# Nanobody substitutions against UPF0102 protein A2110_02410: a design review

## The starting design and how it sits

The target is the bacterial UPF0102 protein A2110_02410, and the binder is a nanobody, a single antibody domain of 123 residues. Both chains are numbered sequentially from their first residue.

Target sequence: MAKHNVTGAQGEEAAQQFLKRKRYRVLERNIRTRLAEIDLVCRSPRRDTLVFVEVRARTENNAGSPEESIGRAKRTRLVRAAEAYVALKNYTGMYRIDAVCIVFSPSGEILRINHYENITE

Starting binder sequence: QVQLVESGGGLVQAGGSLRLSCAASGFTSGIRLMGWYRQAPGKEREFVAAINRRLDTTYYADSVKGRFTISRDNAKNTVYLQMNSLKPEDTAVYYCAVHVVAGGPGRKVYAYWGQGTQVTVSS

Computed backbone of the complex, before any changes:
Amino acid sequence: MAKHNVTGAQGEEAAQQFLKRKRYRVLERNIRTRLAEIDLVCRSPRRDTLVFVEVRARTENNAGSPEESIGRAKRTRLVRAAEAYVALKNYTGMYRIDAVCIVFSPSGEILRINHYENITE
Amino acid sequence: QVQLVESGGGLVQAGGSLRLSCAASGFTSGIRLMGWYRQAPGKEREFVAAINRRLDTTYYADSVKGRFTISRDNAKNTVYLQMNSLKPEDTAVYYCAVHVVAGGPGRKVYAYWGQGTQVTVSS
Repeated sequence: MAKHNVTGAQGEEAAQQFLKRKRYRVLERNIRTRLAEIDLVCRSPRRDTLVFVEVRARTENNAGSPEESIGRAKRTRLVRAAEAYVALKNYTGMYRIDAVCIVFSPSGEILRINHYENITE
Repeated sequence: QVQLVESGGGLVQAGGSLRLSCAASGFTSGIRLMGWYRQAPGKEREFVAAINRRLDTTYYADSVKGRFTISRDNAKNTVYLQMNSLKPEDTAVYYCAVHVVAGGPGRKVYAYWGQGTQVTVSS
């Protein structure tokens, strides 16, 4: 039974809808290659920046916040994934790495969504 | 304002080895990635390998993984590509490229390219 794992797919969908409401354009989802694992690749609302988005979602059960799961090791992995994408696509232009952190109630309601820009500075 | 000079290309028999070098000069302080791309006749330029300037992170295309090794010498701003077990399909012009990130709040990536070095693998 996989009842505790429902928030992963729900988190990514919620992040997409949230970012679309903020006028981000979602370009790619769930990139899982040998070179990179990236939850979302977006264009910023002004279309001038490529935005790599890490989605972290949790159910409210006091195992800590989703923000706490984005430590130094995770940030290094995110930088590597973005660099792999840049190299693979030969991308030039503006880019940054953001996080979207979501907390769900046990019934699946979104209790909060927070968007953090440029988390790997 | 980055200048790149490739060397090490040539003709080699299938199964053989070559080592490419690429030295960067000029404004090198912003280089984040150094890498290699290749273009065979009639094909689009494709990614081969890249290495992070500061971390021990390397990236390889699936077609070369296990046969090619990228490395760097930061003191010389030089990247190397060791190509082993060469196949005729590795025949291409190999281009060195660097990706430079400008500072400030929103990073901007620029790419600079060398003129390329021919690698020919005969069967």

Every structure and every outcome here is computed, not measured: each verdict on binding reflects how a structure prediction model scored the interface. Whether any of these designs binds in reality is unknown.

In the model, the nanobody covers a target helix ending near Leu88, the loop that follows it (Asn90 to Gly93), and the adjoining strand (Met94 to Arg96). The binder's CDR2 lies along the helix. There, binder Asn52 hydrogen-bonds to target Glu83, and binder Tyr59 rests on target Leu35 and Ala84 while its side chain hydrogen-bonds to the backbone of Arg80. Binder framework residues Tyr37 and Phe47 cover the end of the helix around Ala87 and Leu88.

The binder's CDR3 runs beside the strand. Binder Arg107 and Val109 make backbone-to-backbone hydrogen bonds with target Tyr95 and Gly93, and Arg107 also forms a salt bridge with target Glu121. Binder His99 reaches Val86 and Asn90. One awkward feature is binder Lys65, which lies close to target Arg34, a residue of the same charge.

## Y59F and V109L

This mutant changed one residue in each of the two main contact regions. In the parent sequence, Tyr59 (CDR2) touched target Leu35 and Ala84 and bonded to the backbone of Arg80. Val109 (CDR3) paired with the backbone of Gly93 and lay against Tyr95.

If Y59F and V109L are introduced into the binder together, the prediction is that binding to the target will weaken, by a large margin. The parent sequence was kept. The model gave no trustworthy placement for the mutant, so its new contacts cannot be read. Phenylalanine lacks tyrosine's hydroxyl, and losing that polar group may have hurt, but the pair was not separated.

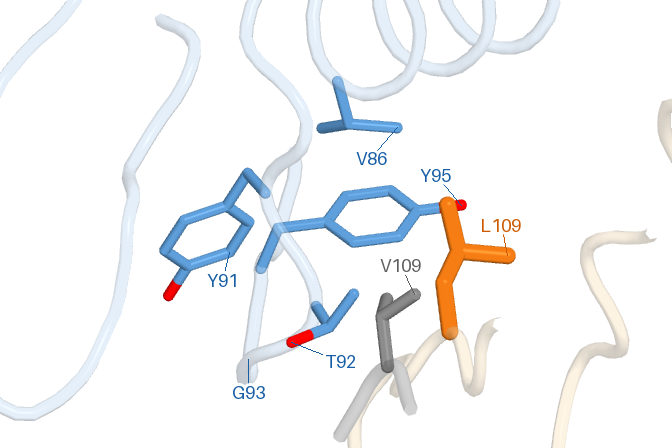
Close-up of V109L, with the old side chain in gray, the new one in orange, and target residues Val86, Tyr91, Thr92, Gly93 and Tyr95 in blue. The close-ups each come from a single predicted structure, whose polar contacts are dashed; the description keeps to bonds found in a majority of the models.

## N52S, H99K, G106A and R107F

Four substitutions were made at once. Asn52 hydrogen-bonded to target Glu83, and His99 lay against Val86 and hydrogen-bonded to Asn90. Gly106 made only slight contact with Met94. Arg107 paired with the backbone of Tyr95, lay against that residue, and held the salt bridge with Glu121.

Given N52S, H99K, G106A and R107F, the model would expect binding that is improved. All four were carried forward into a new parent sequence. Ser52 and Lys99 kept the contacts of the residues they replaced, while Ala106 now rested on Met94. Phe107 kept the backbone pairing with Tyr95 and covered Glu121 without a salt bridge. A nonpolar side chain may suit position 107 better than a charged one, though the gain belongs to the set and cannot be assigned to any one member.

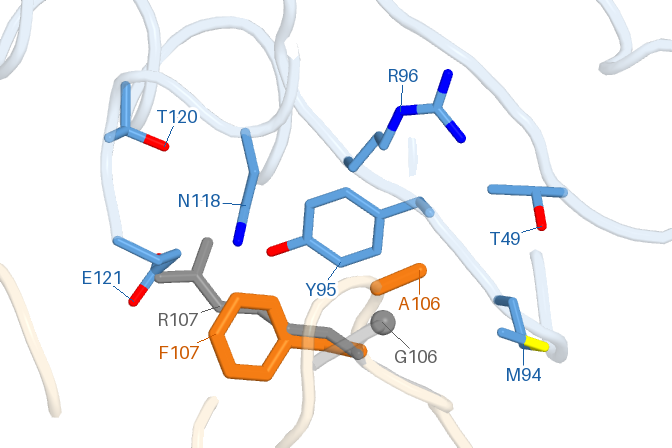
Close-up of R107F and G106A beside target residues Thr49, Met94, Tyr95, Arg96, Asn118, Thr120 and Glu121.

## G103P

Gly103 sits in CDR3 but had no lasting contact with the target. Proline is the more rigid residue, so this mutant tested the loop's shape more than its surface.

Introducing G103P is predicted to leave binding to the target essentially intact. The parent sequence stayed as it was. Pro103 also made no lasting contact, which fits a position facing away from the interface.

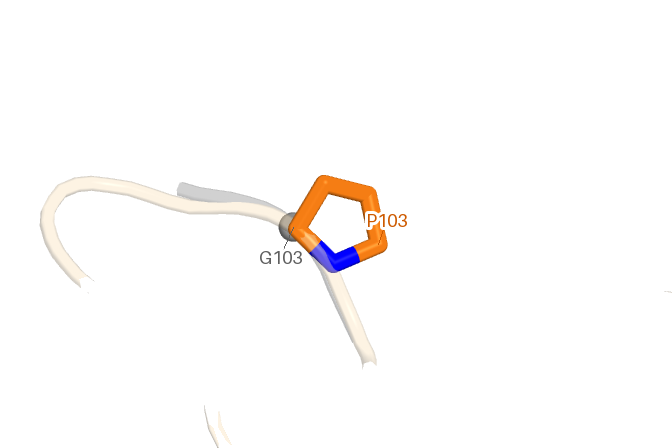
Close-up of G103P, where no target residue is close enough to be drawn.

## K99S and V109Q

Lys99, introduced earlier with three other changes, touched target Val86 and hydrogen-bonded to Asn90. Val109 lay against Thr92 and Tyr95 and kept its backbone pairing with Gly93. This mutant put a short polar residue at the first position and a longer polar one at the second.

If K99S and V109Q are introduced into the binder, binding to the target is predicted to weaken severely. Neither was kept. The model found no reliable pose, so there are no new contacts to describe. Swapping nonpolar valine for polar glutamine may have cost favorable packing, but the shortened side chain at 99 could equally be responsible.

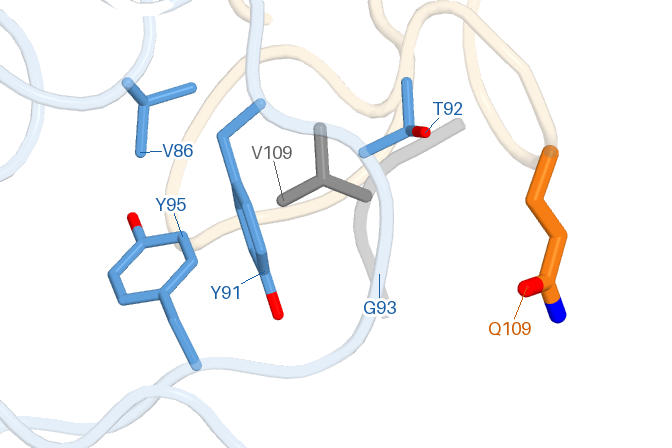
Close-up of V109Q, laid onto the earlier design's pose, near target residues Val86, Tyr91, Thr92, Gly93 and Tyr95.

## G30N and Y110T

Gly30, in CDR1, had no lasting target contact. Tyr110, in CDR3, only grazed target Thr92.

Given G30N and Y110T, the model would expect binding that is improved. Both substitutions were carried forward. The contacts do not explain why: Asn30 still touched nothing consistently, Thr110 still only grazed Thr92, and binder Leu33 even lost its packing against Glu83. The benefit is best treated as a property of the pair, with its cause unknown.

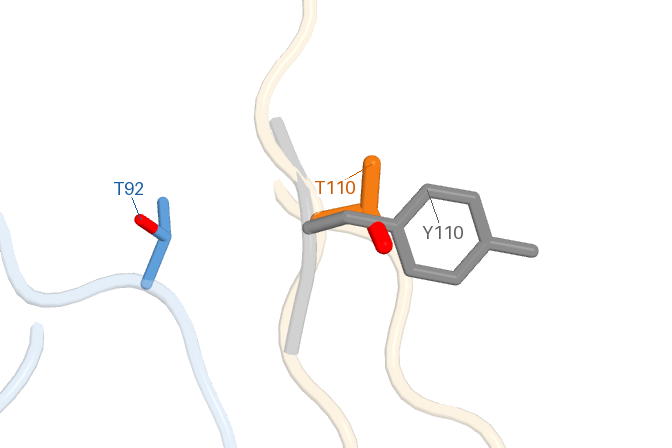
Close-up of Y110T beside target residue Thr92.

## A106F and F107Y

These neighbors sit in CDR3 next to the target strand. Ala106 made light contact with target Thr49, Met94, Tyr95 and Arg96. Phe107 paired with the backbone of Tyr95 and lay against Tyr95 and Glu121.

Introducing A106F and F107Y is predicted to lower binding to the target. The parent sequence was retained. Phe106 settled on Met94, and Tyr107 kept its pairing with Tyr95 but no longer covered Glu121. Elsewhere, binder Arg54 lost a salt bridge with Glu121. The added bulk at 106 may have disturbed this crowded edge, although the tyrosine hydroxyl at 107 is an equally open explanation.

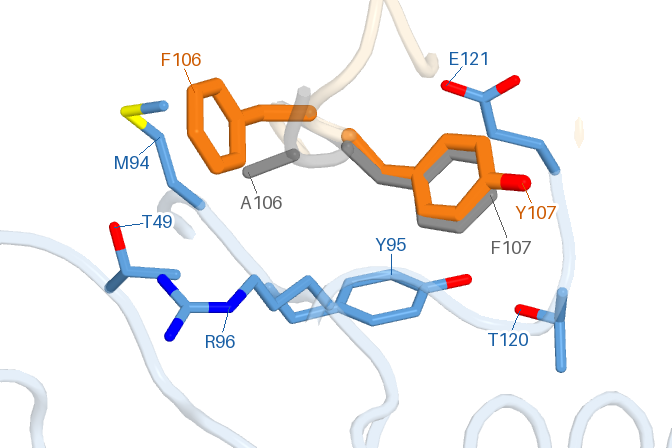
Close-up of F107Y and A106F near target residues Thr49, Met94, Tyr95, Arg96, Thr120 and Glu121.

## F107L

This mutant changed position 107 alone. Phe107 made the backbone pairing with target Tyr95 and lay against Tyr95 and Glu121.

If F107L is introduced into the binder, the prediction is that binding to the target will improve. Leu107 became part of the parent sequence. It kept every contact that phenylalanine had made. In addition, the side chain of binder Arg54 now hydrogen-bonded to the backbone of Thr120, and binder Ala106 rested on Arg96. Leucine is nonpolar but smaller than phenylalanine, which may have given the neighboring side chains more room.

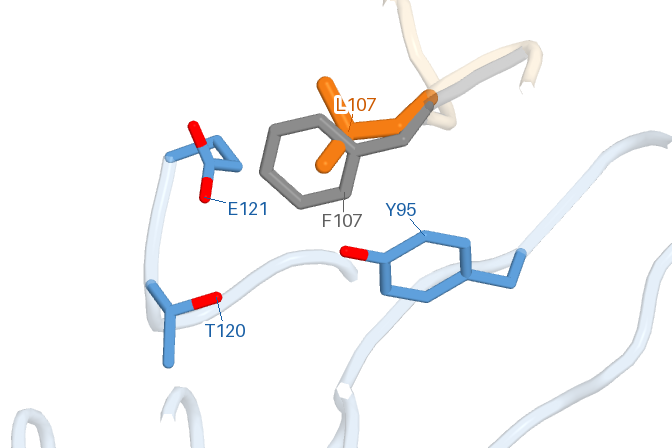
Close-up of F107L beside target residues Tyr95, Thr120 and Glu121.

## V109R

Val109 paired with the backbone of target Gly93 and lay against Tyr95. Here it was replaced, on its own, by a long, positively charged residue.

Given V109R, the model would expect binding that is greatly diminished. Val109 was kept. Arg109 did find partners: a salt bridge with Glu121, a side-chain hydrogen bond to the backbone of Tyr95, and packing on Tyr95. However, the backbone pairing with Gly93 disappeared, and binder Arg32 lost its contacts with Glu83 and Tyr95. The larger side chain probably shifted the binder enough to cost more than the new salt bridge returned.

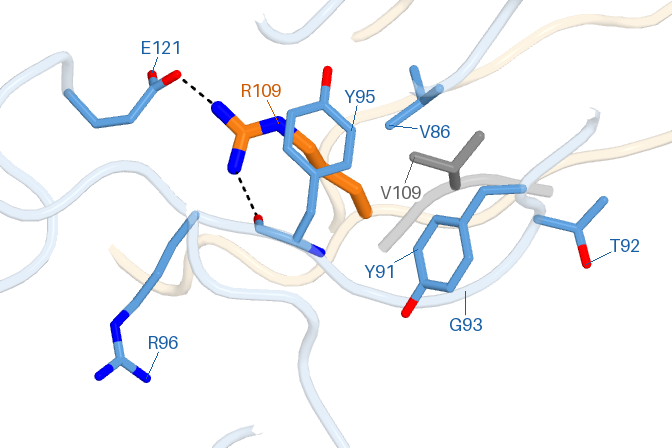
Close-up of V109R near target residues Val86, Tyr91, Thr92, Gly93, Tyr95, Arg96 and Glu121.

## A111K

Ala111, near the end of CDR3, only grazed target Thr92. Lysine offered a much longer reach and a positive charge.

Introducing A111K is predicted to lower binding to the target. Alanine stayed in the parent sequence. Lys111 gained contacts, lying against Asn90 and Thr92 and hydrogen-bonding to both the side chain and the backbone of Asn90. These contacts do not explain the result, which shows that added hydrogen bonds need not bring a better prediction.

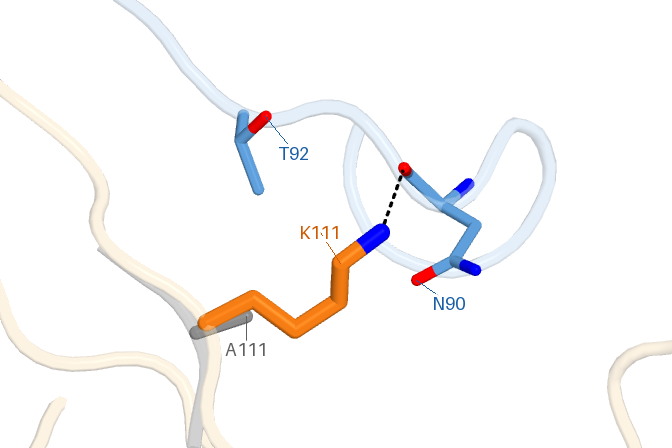
Close-up of A111K beside target residues Asn90 and Thr92.

## R32Y, R54G, Y59F and L107Y

This mutant altered all three CDRs. Arg32 formed a salt bridge with target Glu83 and hydrogen-bonded to Tyr95. Arg54 lay on Val79, bonded to the backbone of Thr120, and formed a salt bridge with Glu121. Tyr59 touched Arg80, Glu83 and Ala84 and hydrogen-bonded to Glu83. Leu107 paired with the backbone of Tyr95 and covered Tyr95 and Glu121.

If R32Y, R54G, Y59F and L107Y are introduced into the binder, binding to the target is predicted to weaken by a wide margin. None was adopted. With no dependable pose, the new contacts are unknown. Removing two arginines that faced target glutamates is a likely part of the loss, but the four effects cannot be divided.

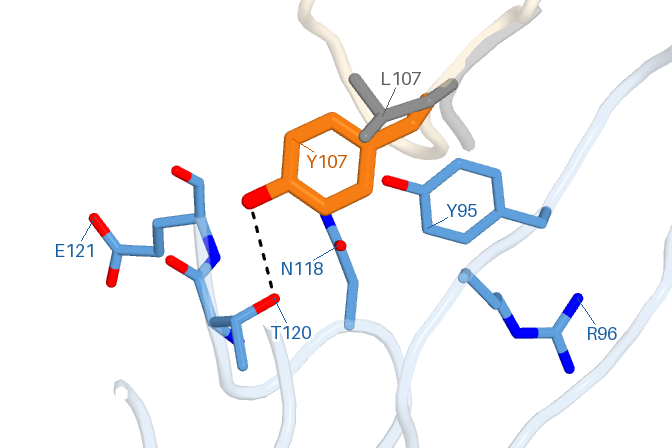
Close-up of L107Y near target residues Tyr95, Arg96, Asn118, Thr120 and Glu121.

## L55S and L107F

Leu55, in CDR2, lay against target Val79, Arg80 and Glu83. Leu107 held its usual place beside Tyr95 and Glu121, and this mutant returned it to phenylalanine.

Given L55S and L107F, the model would expect binding that is greatly diminished. Both leucines were kept. Phe107 reproduced leucine's contacts, but Ser55 made no lasting contact, and Arg54 lost its hold on Val79, Thr120 and Glu121. Small, polar serine probably could not replace the packing of leucine at 55, though the two substitutions were tested only together.

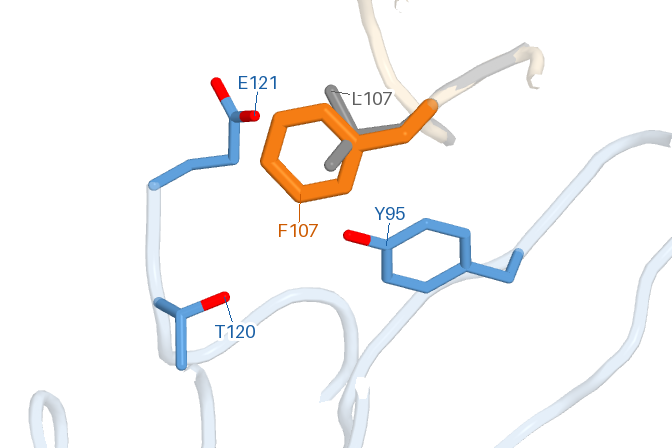
Close-up of L107F beside target residues Tyr95, Thr120 and Glu121.

## R32A, L33K, R54L and K108R

Arg32 and Arg54 held the salt bridges with target Glu83 and Glu121. Leu33 lay against Glu83, and Lys108 rested on Met94.

Introducing R32A, L33K, R54L and K108R is predicted to lower binding to the target severely. The parent sequence was unchanged. The model offered no reliable pose. The loss of positive charge at 32 and 54 may again matter, and the new lysine at 33 evidently did not make up for it. No single substitution can be blamed.

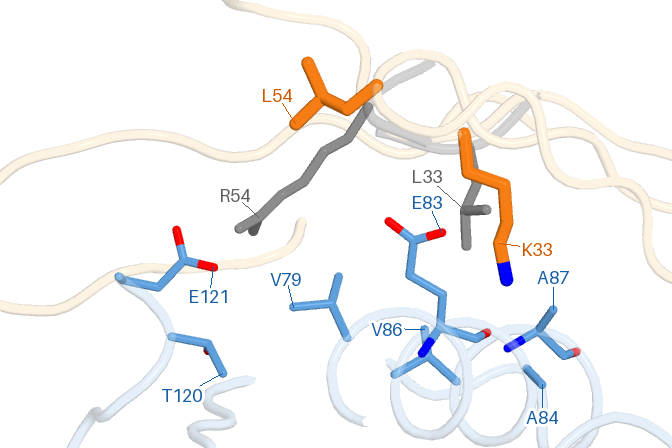
Close-up of R54L and L33K, laid onto the earlier design's pose, near target residues Val79, Glu83, Ala84, Val86, Ala87, Thr120 and Glu121.

## Y59H

Tyr59 touched target Arg80, Glu83 and Ala84 and hydrogen-bonded to Glu83. This mutant tested the position alone, with a smaller aromatic ring.

If Y59H is introduced into the binder, the prediction is that binding to the target will weaken. Tyrosine was retained. His59 touched only Ala84, and binder Leu55 lost its contact with Glu83. Histidine is probably too small to cover the same surface.

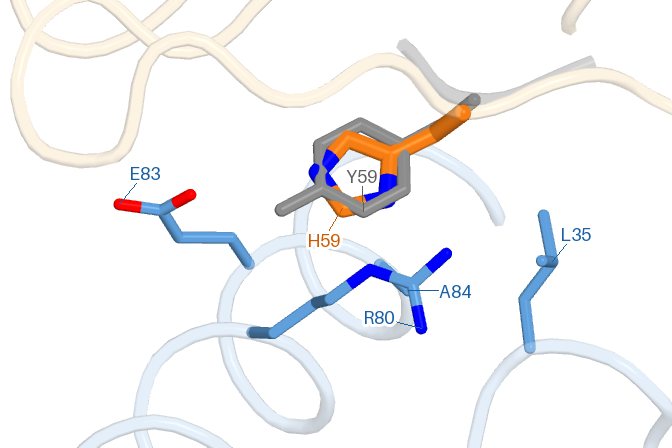
Close-up of Y59H beside target residues Leu35, Arg80, Glu83 and Ala84.

## R54I and Y59V

Both positions lie in CDR2 over the target helix. Arg54 reached Val79, the backbone of Thr120, and Glu121, while Tyr59 covered Arg80, Glu83 and Ala84 and hydrogen-bonded to Glu83.

Given R54I and Y59V, the model would expect binding that is diminished. Neither was carried forward. Ile54 only grazed Glu83, and Val59 lay against Ala84 and Leu88. Binder Thr57 gained contact with Leu35, but binder Tyr60 and Asp62 both lost their bonds to Arg34. Neither nonpolar replacement can form the polar contacts of the original, a plausible reason for the decline.

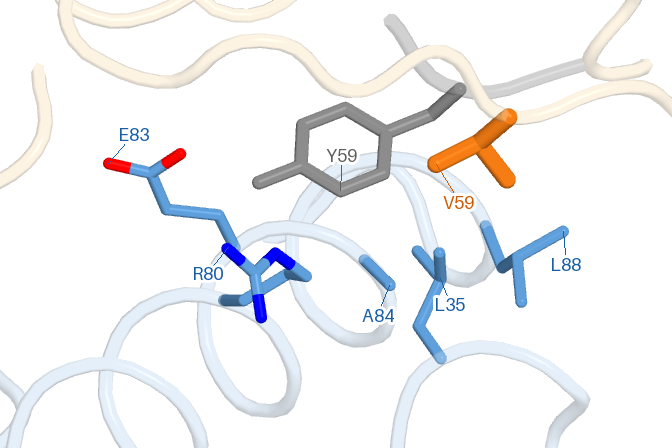
Close-up of Y59V near target residues Leu35, Arg80, Glu83, Ala84 and Leu88.

## S52D

Ser52, in CDR2, hydrogen-bonded to target Glu83. Aspartate is also small and polar, but it carries a negative charge.

Introducing S52D is predicted to lower binding to the target by a large margin. Serine was kept. No trustworthy pose emerged, but the likely reason is simple: aspartate would place a negative charge beside the negative charge of Glu83.

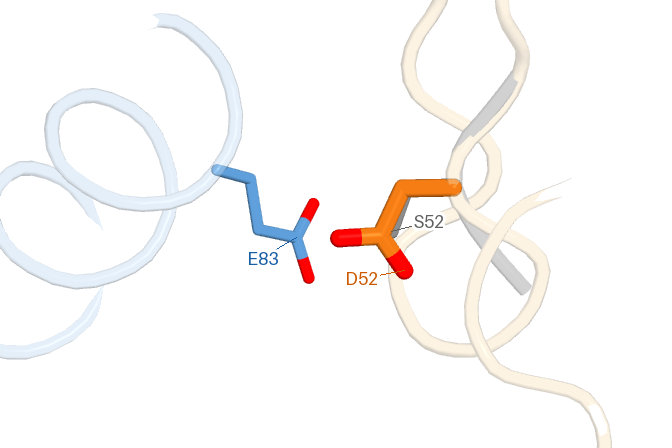
Close-up of S52D, laid onto the earlier design's pose, beside target residue Glu83.

## K108T

Lys108, in CDR3, lay against target Met94. Threonine is shorter and uncharged.

If K108T is introduced into the binder, binding to the target is predicted to stay about the same. The parent sequence was not changed. Thr108 only grazed Gly93 and Met94, while neighboring Ala106 moved onto Met94. That substitute contact may have offset the lost one.

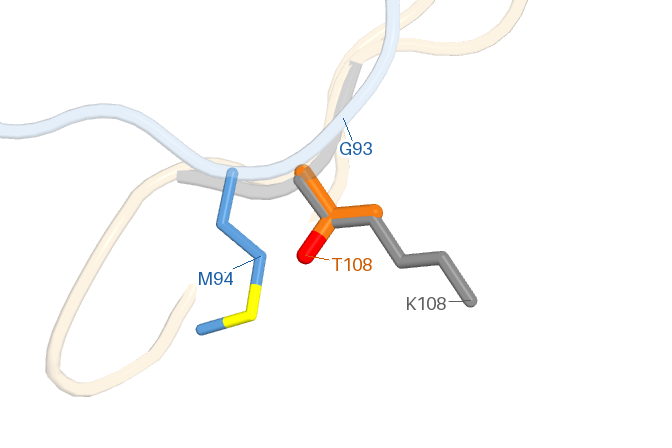
Close-up of K108T beside target residues Gly93 and Met94.

## The final design

The overall best was the mutant that introduced F107L. Relative to the starting design it carries G30N, N52S, H99K, G106A, R107L and Y110T, and its predicted binding is far better than the start's.

Final binder sequence: QVQLVESGGGLVQAGGSLRLSCAASGFTSNIRLMGWYRQAPGKEREFVAAISRRLDTTYYADSVKGRFTISRDNAKNTVYLQMNSLKPEDTAVYYCAVKVVAGGPALKVTAYWGQGTQVTVSS

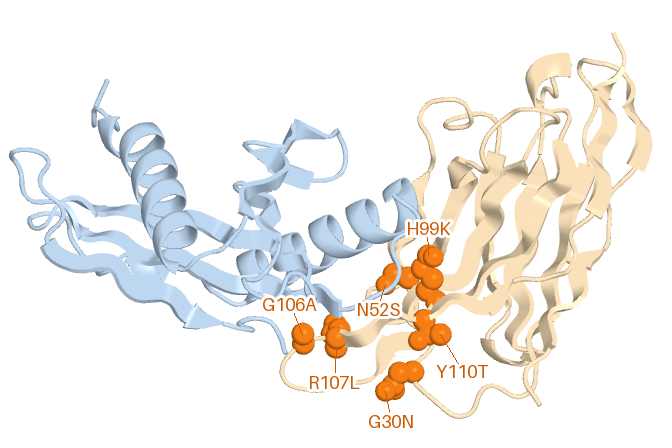
The whole final complex, with the target in pale blue, the binder in pale orange, and the side chains that differ from the start shown as orange spheres.

## What this target wants from a binder

The predictions favor a binder that reads the target's helix with CDR2 and its strand with CDR3. At the strand, position 109 wants valine. Arginine alone was predicted to be far worse, and leucine and glutamine fared equally badly, each with a second substitution. Position 107 favors leucine, which improved on phenylalanine in a direct comparison. Tyrosine there appeared only in weaker combinations.

Along the helix, position 59 wants tyrosine, whose ring and hydroxyl both find partners. Histidine alone was predicted to be worse, as were the combinations containing phenylalanine or valine. Position 52 wants a small, uncharged polar residue beside target Glu83, and aspartate should be avoided. Leucine at 55 looks valuable for packing, though serine was tried there only alongside another change.

Arginines at 32 and 54 match target Glu83 and Glu121, and every combination that removed them was predicted to be weaker. Neither was tested alone, so their individual worth remains uncertain. The same caution applies to lysine at 99 and to alanine at 106, where small size may be an advantage.

Position 111 favors alanine over lysine, even though lysine made more contacts. Positions 103 and 108 look tolerant of the one change tried at each. The gain from G30N with Y110T remains unexplained, so the two are best kept together until they are tested apart. Above all, the predictions favor preserving the packing and backbone pairing already in place over adding a new charge or a longer reach.